# Side-chain swaps in an antibody Fv against Hfq

The target is the RNA-binding protein Hfq from Blochmanniella pennsylvanica.

Target sequence: MHKVQSLQDPFLNVLRRERVPVFIYLINGIKLQGEIESFDKFVILLRNTVNQMIYKHAISTIVPSRVVSYYVGRAGNHTTF

Starting Fv: VH: QVQLVQSGAEVKKPGASVKVSCKASGYISTMSVSHWVRQAPGQGLEWVGWIDFVNGNTFYAQKFRGRVTMTRDTSISTAYMELSRLRSDDTAVYYCARYDLGTIRDDSIYWGRGTLVTVSS VL: QAVLTQPPSVSGAPGQRVTISCTGSSSNIGGFPIVHWYQQLPGTAPKLLIYGNNKRASGVPDRFSGSKSGTSASLAITGLQAEDEADYYCYSLDISTDELVFGGGTQLTVL

All structures and binding effects described here are computed predictions, and none has been tested by experiment.

## Step 1: L:F32Y/L:I34V

The double swap L:F32Y/L:I34V is predicted to impair binding. (H: and L: mark the binder's heavy and light chains, Hfq residues have no prefix, and each chain is numbered sequentially.) In CDR-L1, one side chain gains a hydroxyl and another loses a carbon. Neither design docks convincingly, so contacts cannot explain the difference. The starting Fv remains the template, the best design so far.

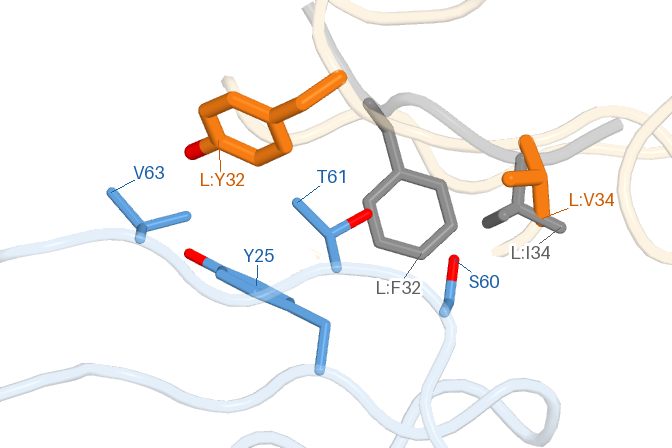
L:F32Y/L:I34V near Tyr25, Ser60, Thr61 and Val63, with the old binder laid onto the new pose, old side chains gray, new ones orange and Hfq residues blue. Throughout, dashed lines are the polar contacts of just the one model drawn; the text counts only contacts that most of the models share.

## Step 2: L:L93H

L:L93H is also predicted to impair binding. It puts a polar ring in place of a hydrophobic side chain in CDR-L3. With the binding geometry still uncertain, the cause is unclear, and leucine stays.

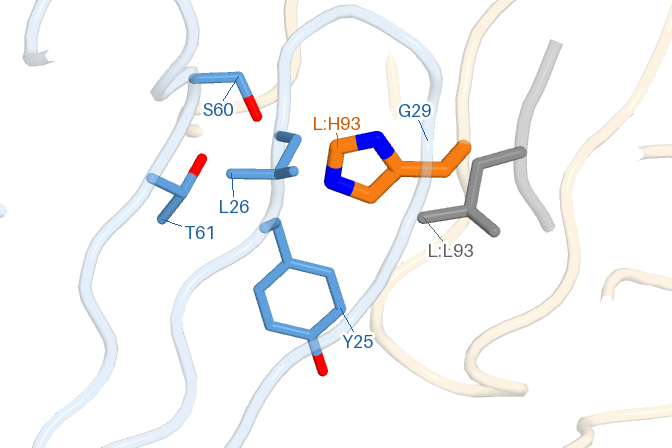
L:L93H with Hfq Tyr25, Leu26, Gly29, Ser60 and Thr61.

## Step 3: H:D106L

H:D106L is predicted to improve binding greatly. The Fv now takes a defined position, with H:Leu106 in CDR-H3 resting against the helical residues His57 and Ala58. Burying aspartate means stripping water from a charge, whereas burying leucine is favorable, which may be why leucine suits this patch. This variant becomes the template.

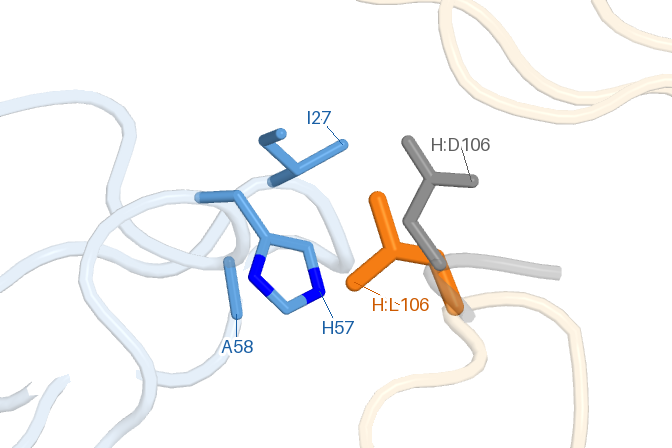
H:D106L with Hfq Ile27, His57 and Ala58.

## Step 4: H:W50E

The prediction for H:W50E is severely impaired binding. In the template, H:Trp50 of CDR-H2 lies against Ile30; with glutamate, the complex can no longer be modeled reliably. A charged group is probably a poor substitute for a broad ring covering a hydrophobic side chain. Tryptophan is kept.

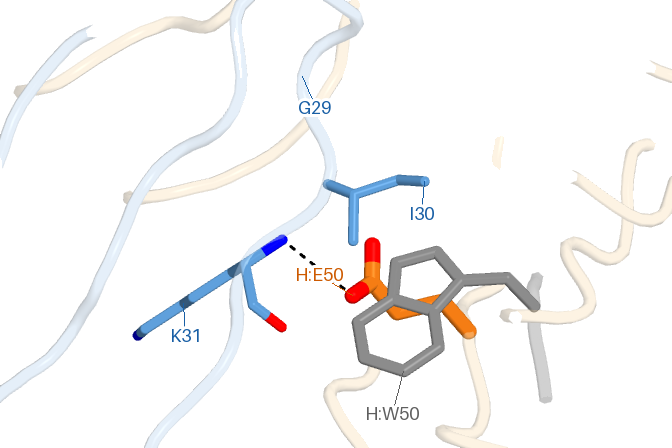
H:W50E beside Hfq Gly29, Ile30 and Lys31.

## Step 5: H:I104V/L:L93G

Together, H:I104V/L:L93G are predicted to impair binding sharply. The template's H:Ile104 contacts Tyr55 and His57 and hydrogen-bonds to His57 through its backbone, while L:Leu93 leans on Tyr25. Both swaps remove nonpolar surface, and glycine may also loosen CDR-L3. The variant has no dependable placement and is dropped, with neither swap singled out.

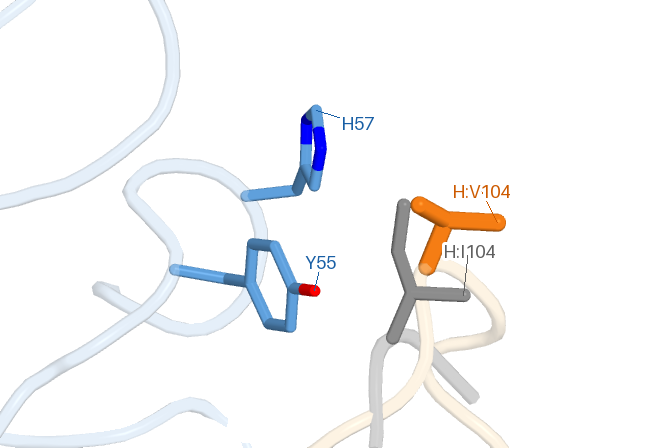
H:I104V beside Hfq Tyr55 and His57.

## Step 6: L:L100V

L:L100V, in CDR-L3, is expected to impair binding. Leucine sits against Gly29, which the shorter valine only grazes. Because glycine has no side chain, a partner must reach its backbone, so length likely matters. New contacts from H:Val54 to Gln52 and H:Leu106 to Ile27 do not compensate, and the template stands.

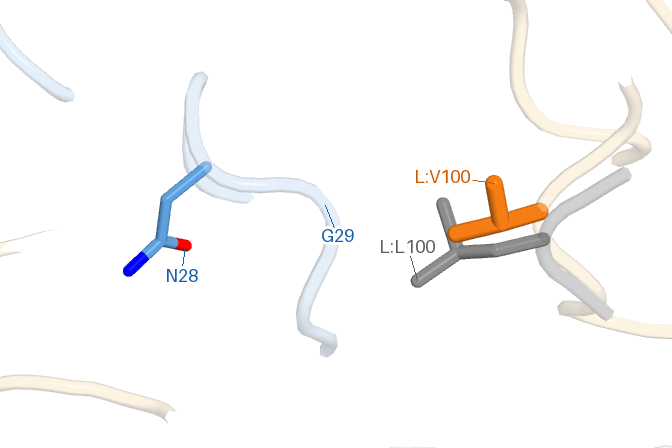
L:L100V near Hfq Asn28 and Gly29.

## Step 7: L:I34V

On its own, L:I34V is predicted to impair binding. Both side chains contact Ile27, so no lost partner explains the result. The smaller valine may simply cover less of this hydrophobic loop residue. The swap is discarded.

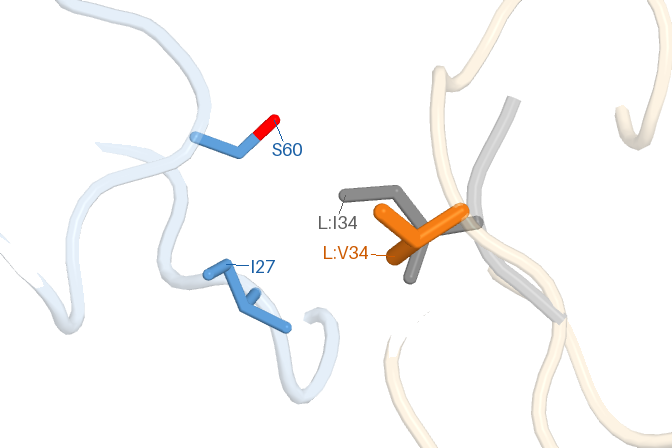
L:I34V with Hfq Ile27 and Ser60.

## Step 8: L:H36Y/L:D98L

A large impairment of binding is predicted for L:H36Y/L:D98L. In CDR-L1, L:His36 touches Ile27 and hydrogen-bonds to its backbone. In CDR-L3, L:Asp98 hydrogen-bonds to Tyr25 and forms a salt bridge with Lys31. Leucine can make neither bond, and tyrosine may not fit histidine's space. Either could explain why the variant lacks a well-defined binding mode, and neither is retained.

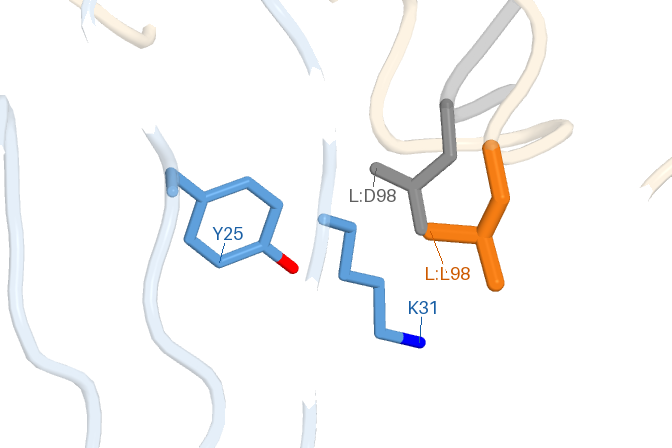
L:D98L with Hfq Tyr25 and Lys31.

## Step 9: H:V54R

H:V54R is predicted to impair binding strongly. This CDR-H2 position keeps its contact with Val50, and arginine even adds a hydrogen bond to the Asn51 backbone, so the contacts do not account for the loss. Confining a long, charged side chain may cost more than the bond returns. Valine stays.

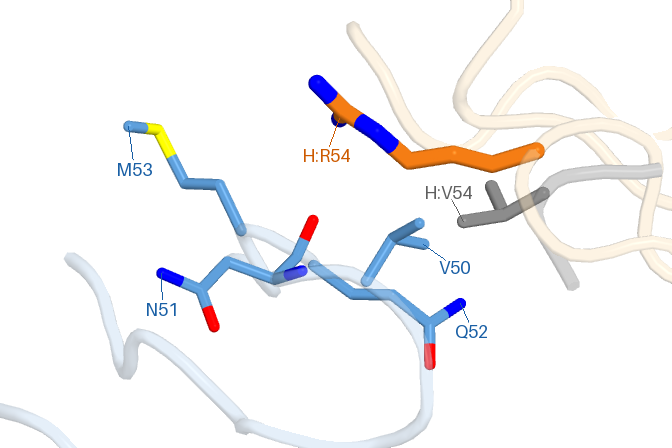
H:V54R beside Hfq Val50, Asn51, Gln52 and Met53.

## Step 10: H:N55V

The neighboring swap H:N55V impairs predicted binding. Asparagine brushes Asn48, Thr49 and Gln52, and valine makes similarly faint contact with Asn48, Thr49 and Val50. Nearby, H:Val54 gains contact with Gln52, but H:Asp52 loses its hydrogen bond to that residue. Asparagine may help arrange the loop for this bond, and it remains in the template.

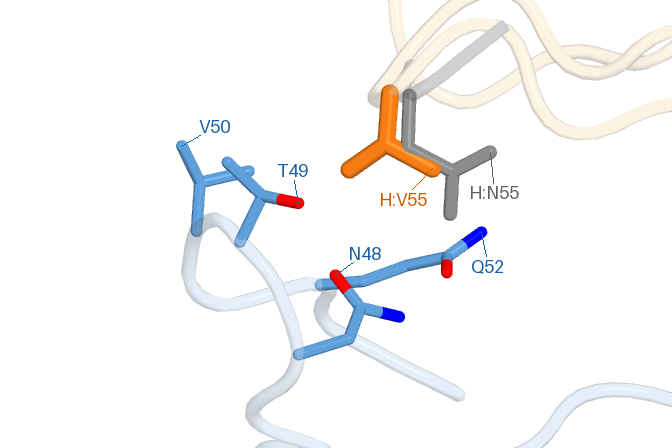
H:N55V near Hfq Asn48, Thr49, Val50 and Gln52.

## Step 11: L:I34Y

L:I34Y is predicted to improve binding. Tyrosine preserves the contact with Ile27 and extends to Ser60, while L:Phe32 shifts from Tyr25 to Ile27. Taken with the valine of step 7, this suggests that the position rewards a side chain large enough to cover more of Hfq. L:Tyr34 joins the template.

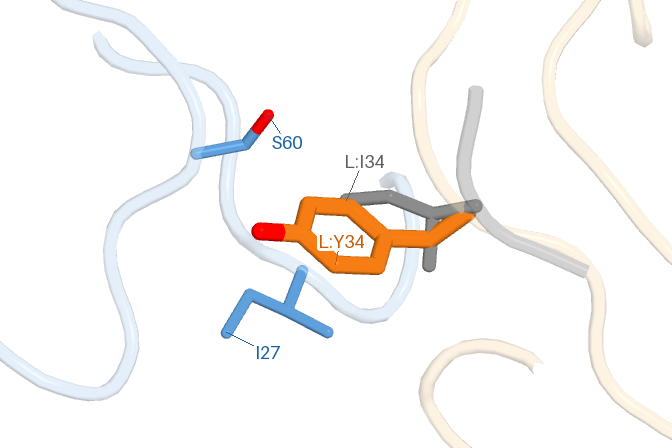
L:I34Y with Hfq Ile27 and Ser60.

## Step 12: H:L106Y

With H:L106Y, predicted binding is greatly impaired. Tyrosine meets His57 and Ala58 just as leucine does, so the partners alone offer no explanation. Its rigid ring and hydroxyl may fit less comfortably against the helix. Leucine is retained.

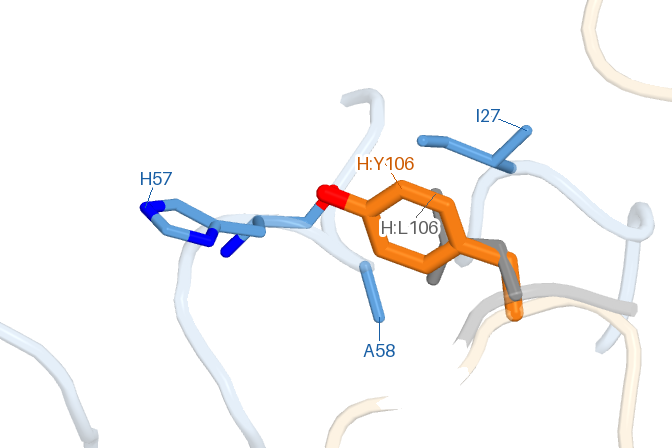
H:L106Y with Hfq Ile27, His57 and Ala58.

## Step 13: L:P33Q

L:P33Q is expected to impair binding substantially. Proline only skims Ser60, and glutamine finds no lasting partner, but the surroundings rearrange. L:Phe32 leaves Ile27 and Gly29 for Tyr25 and Thr61, L:Ile95 picks up Tyr25, and H:Ile104 loses Tyr55. Proline, which stays, probably matters by holding CDR-L1 in shape.

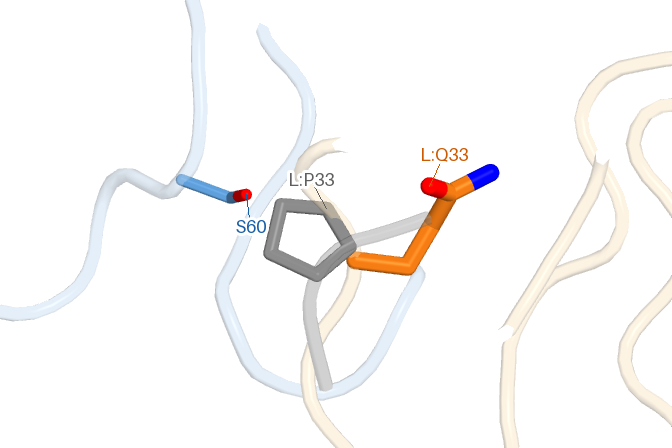
L:P33Q near Hfq Ser60.

## Step 14: H:L106M/L:G52E

The pair H:L106M/L:G52E is predicted to impair binding severely. Methionine keeps His57 and Ala58 and adds Ile27, while glutamate in CDR-L2 presses on Ile27, which glycine scarcely reaches. A charge against that hydrophobic residue could outweigh the extra contact, although methionine's flexibility may also carry a cost. Both swaps are set aside.

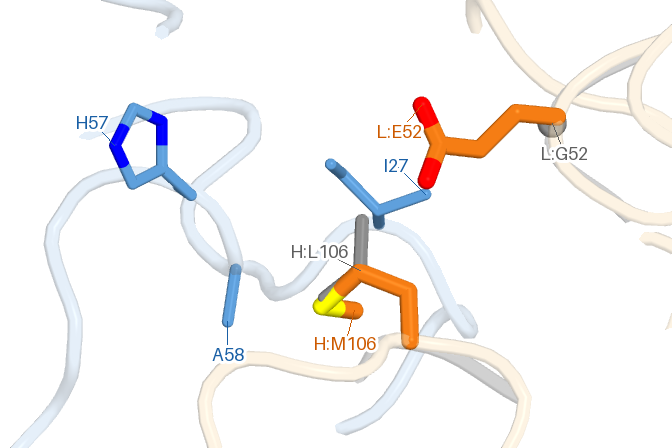
H:L106M/L:G52E around Hfq Ile27, His57 and Ala58.

## Step 15: H:Y99L/L:Y91Q

Impaired binding is the prediction for H:Y99L/L:Y91Q. In CDR-H3, leucine maintains tyrosine's contact with Asn28. In CDR-L3, glutamine turns a glancing contact into a hydrogen bond to the Asn28 backbone, and L:His36 also gains contact with Asn28. These gains leave the outcome unexplained; perhaps the rings fill space or support the loops better. The template keeps both tyrosines.

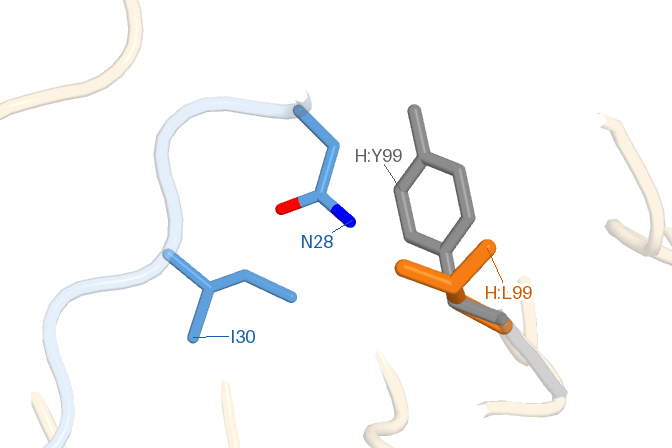
H:Y99L with Hfq Asn28 and Ile30.

## Step 16: H:I104P/L:F32G

H:I104P/L:F32G is predicted to impair binding heavily. In the template, H:Ile104 engages Tyr55 and His57, and L:Phe32 spans Ile27, Gly29 and Ser60. The swaps constrain one loop and strip a ring from another, leaving the Fv's placement uncertain. This step alone cannot separate their effects, and the template is unchanged.

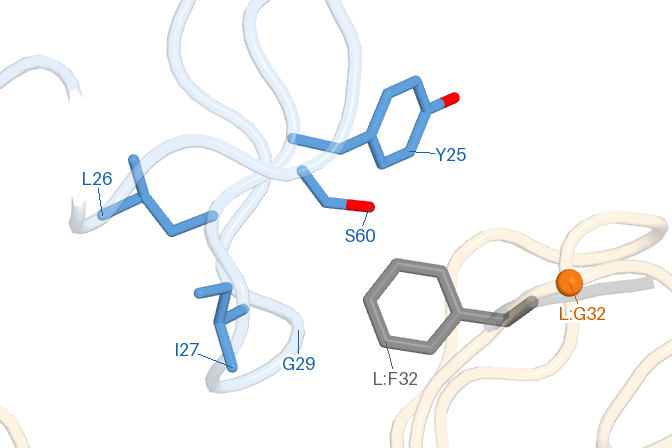
L:F32G near Hfq Tyr25, Leu26, Ile27, Gly29 and Ser60, with the variant laid onto the earlier design's pose.

## Step 17: H:M31N/H:I104P

H:M31N/H:I104P is predicted to improve binding. In CDR-H1, methionine's packing against Met53 gives way to hydrogen bonds from asparagine to Gln52 and the Met53 backbone, a plausible match between an amide and a strand. H:Pro104 loses isoleucine's packing against His57 but keeps the Tyr55 contact and the backbone hydrogen bond to His57.

Both swaps enter the template, and neither can be credited alone. Since proline is tolerated here, the missing phenylalanine becomes the likelier cause of the loss in step 16.

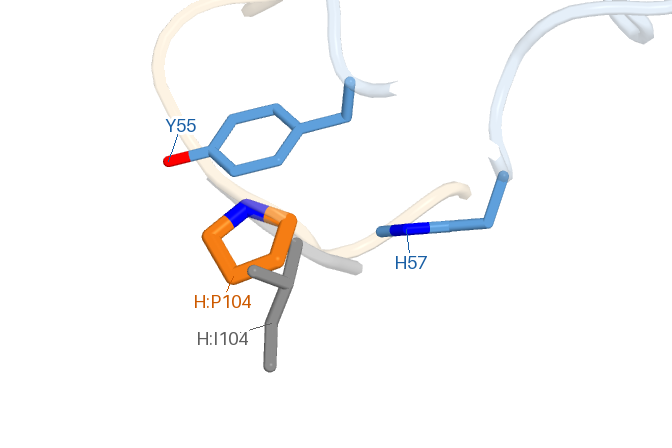
H:I104P beside Hfq Tyr55 and His57.

## Step 18: L:L93E

L:L93E greatly impairs predicted binding. Glutamate contacts Gly29 instead of leucine's partner Tyr25, and L:Phe32 loses Ser60. A preference for a nonpolar side chain against the Tyr25 ring would fit this result as well as the earlier histidine and glycine variants. Leucine stays.

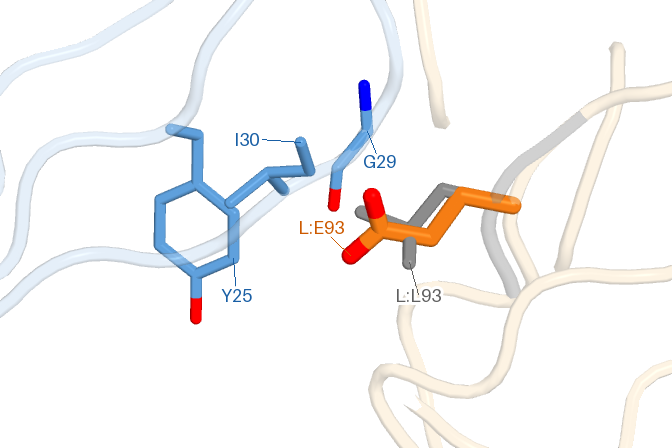
L:L93E with Hfq Tyr25, Gly29 and Ile30.

## The final design and what Hfq favors

The best design is the template from step 17, carrying H:M31N/H:I104P/H:D106L/L:I34Y. Its interface is modeled with confidence, and its predicted binding is far better than that of the starting Fv.

Final Fv: VH: QVQLVQSGAEVKKPGASVKVSCKASGYISTNSVSHWVRQAPGQGLEWVGWIDFVNGNTFYAQKFRGRVTMTRDTSISTAYMELSRLRSDDTAVYYCARYDLGTPRLDSIYWGRGTLVTVSS VL: QAVLTQPPSVSGAPGQRVTISCTGSSSNIGGFPYVHWYQQLPGTAPKLLIYGNNKRASGVPDRFSGSKSGTSASLAITGLQAEDEADYYCYSLDISTDELVFGGGTQLTVL

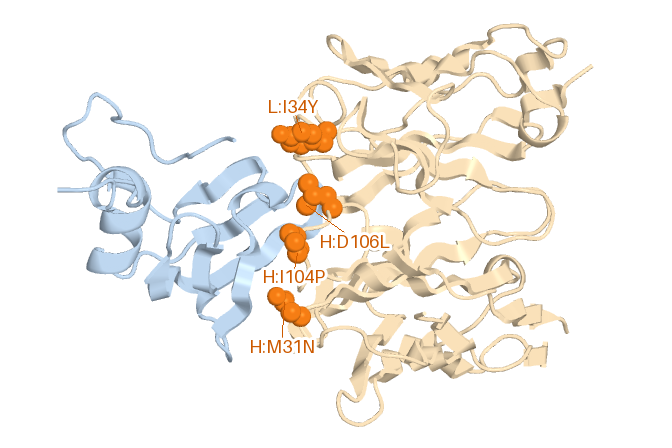
The final complex, with Hfq pale blue, the Fv pale orange and side chains that differ from the start as orange spheres.

The predictions favor hydrophobic and aromatic cover over the Hfq segment from Tyr25 to Lys31. H:Trp50 lies on Ile30, L:Phe32 and L:Tyr34 span Ile27 and Ser60, and H:Tyr99 meets Asn28, while L:Leu93 and L:Leu100 reach Tyr25 and Gly29, respectively. At His57 and Ala58 they favor a medium-sized aliphatic side chain, H:Leu106, with H:Pro104 alongside on Tyr55.

The favored polar residues have specific partners: L:Asp98 with Tyr25 and Lys31, L:His36 with the Ile27 backbone, and H:Asn31 and H:Asp52 with Gln52. L:Pro33 and H:Asn55 appear worth keeping for their influence on neighboring contacts.

The predictions argue against placing charges on the hydrophobic patches, shortening side chains that cover the Ile27 to Gly29 loop, and replacing H:Leu106 with tyrosine. Extra contacts or hydrogen bonds alone do not ensure better predicted binding.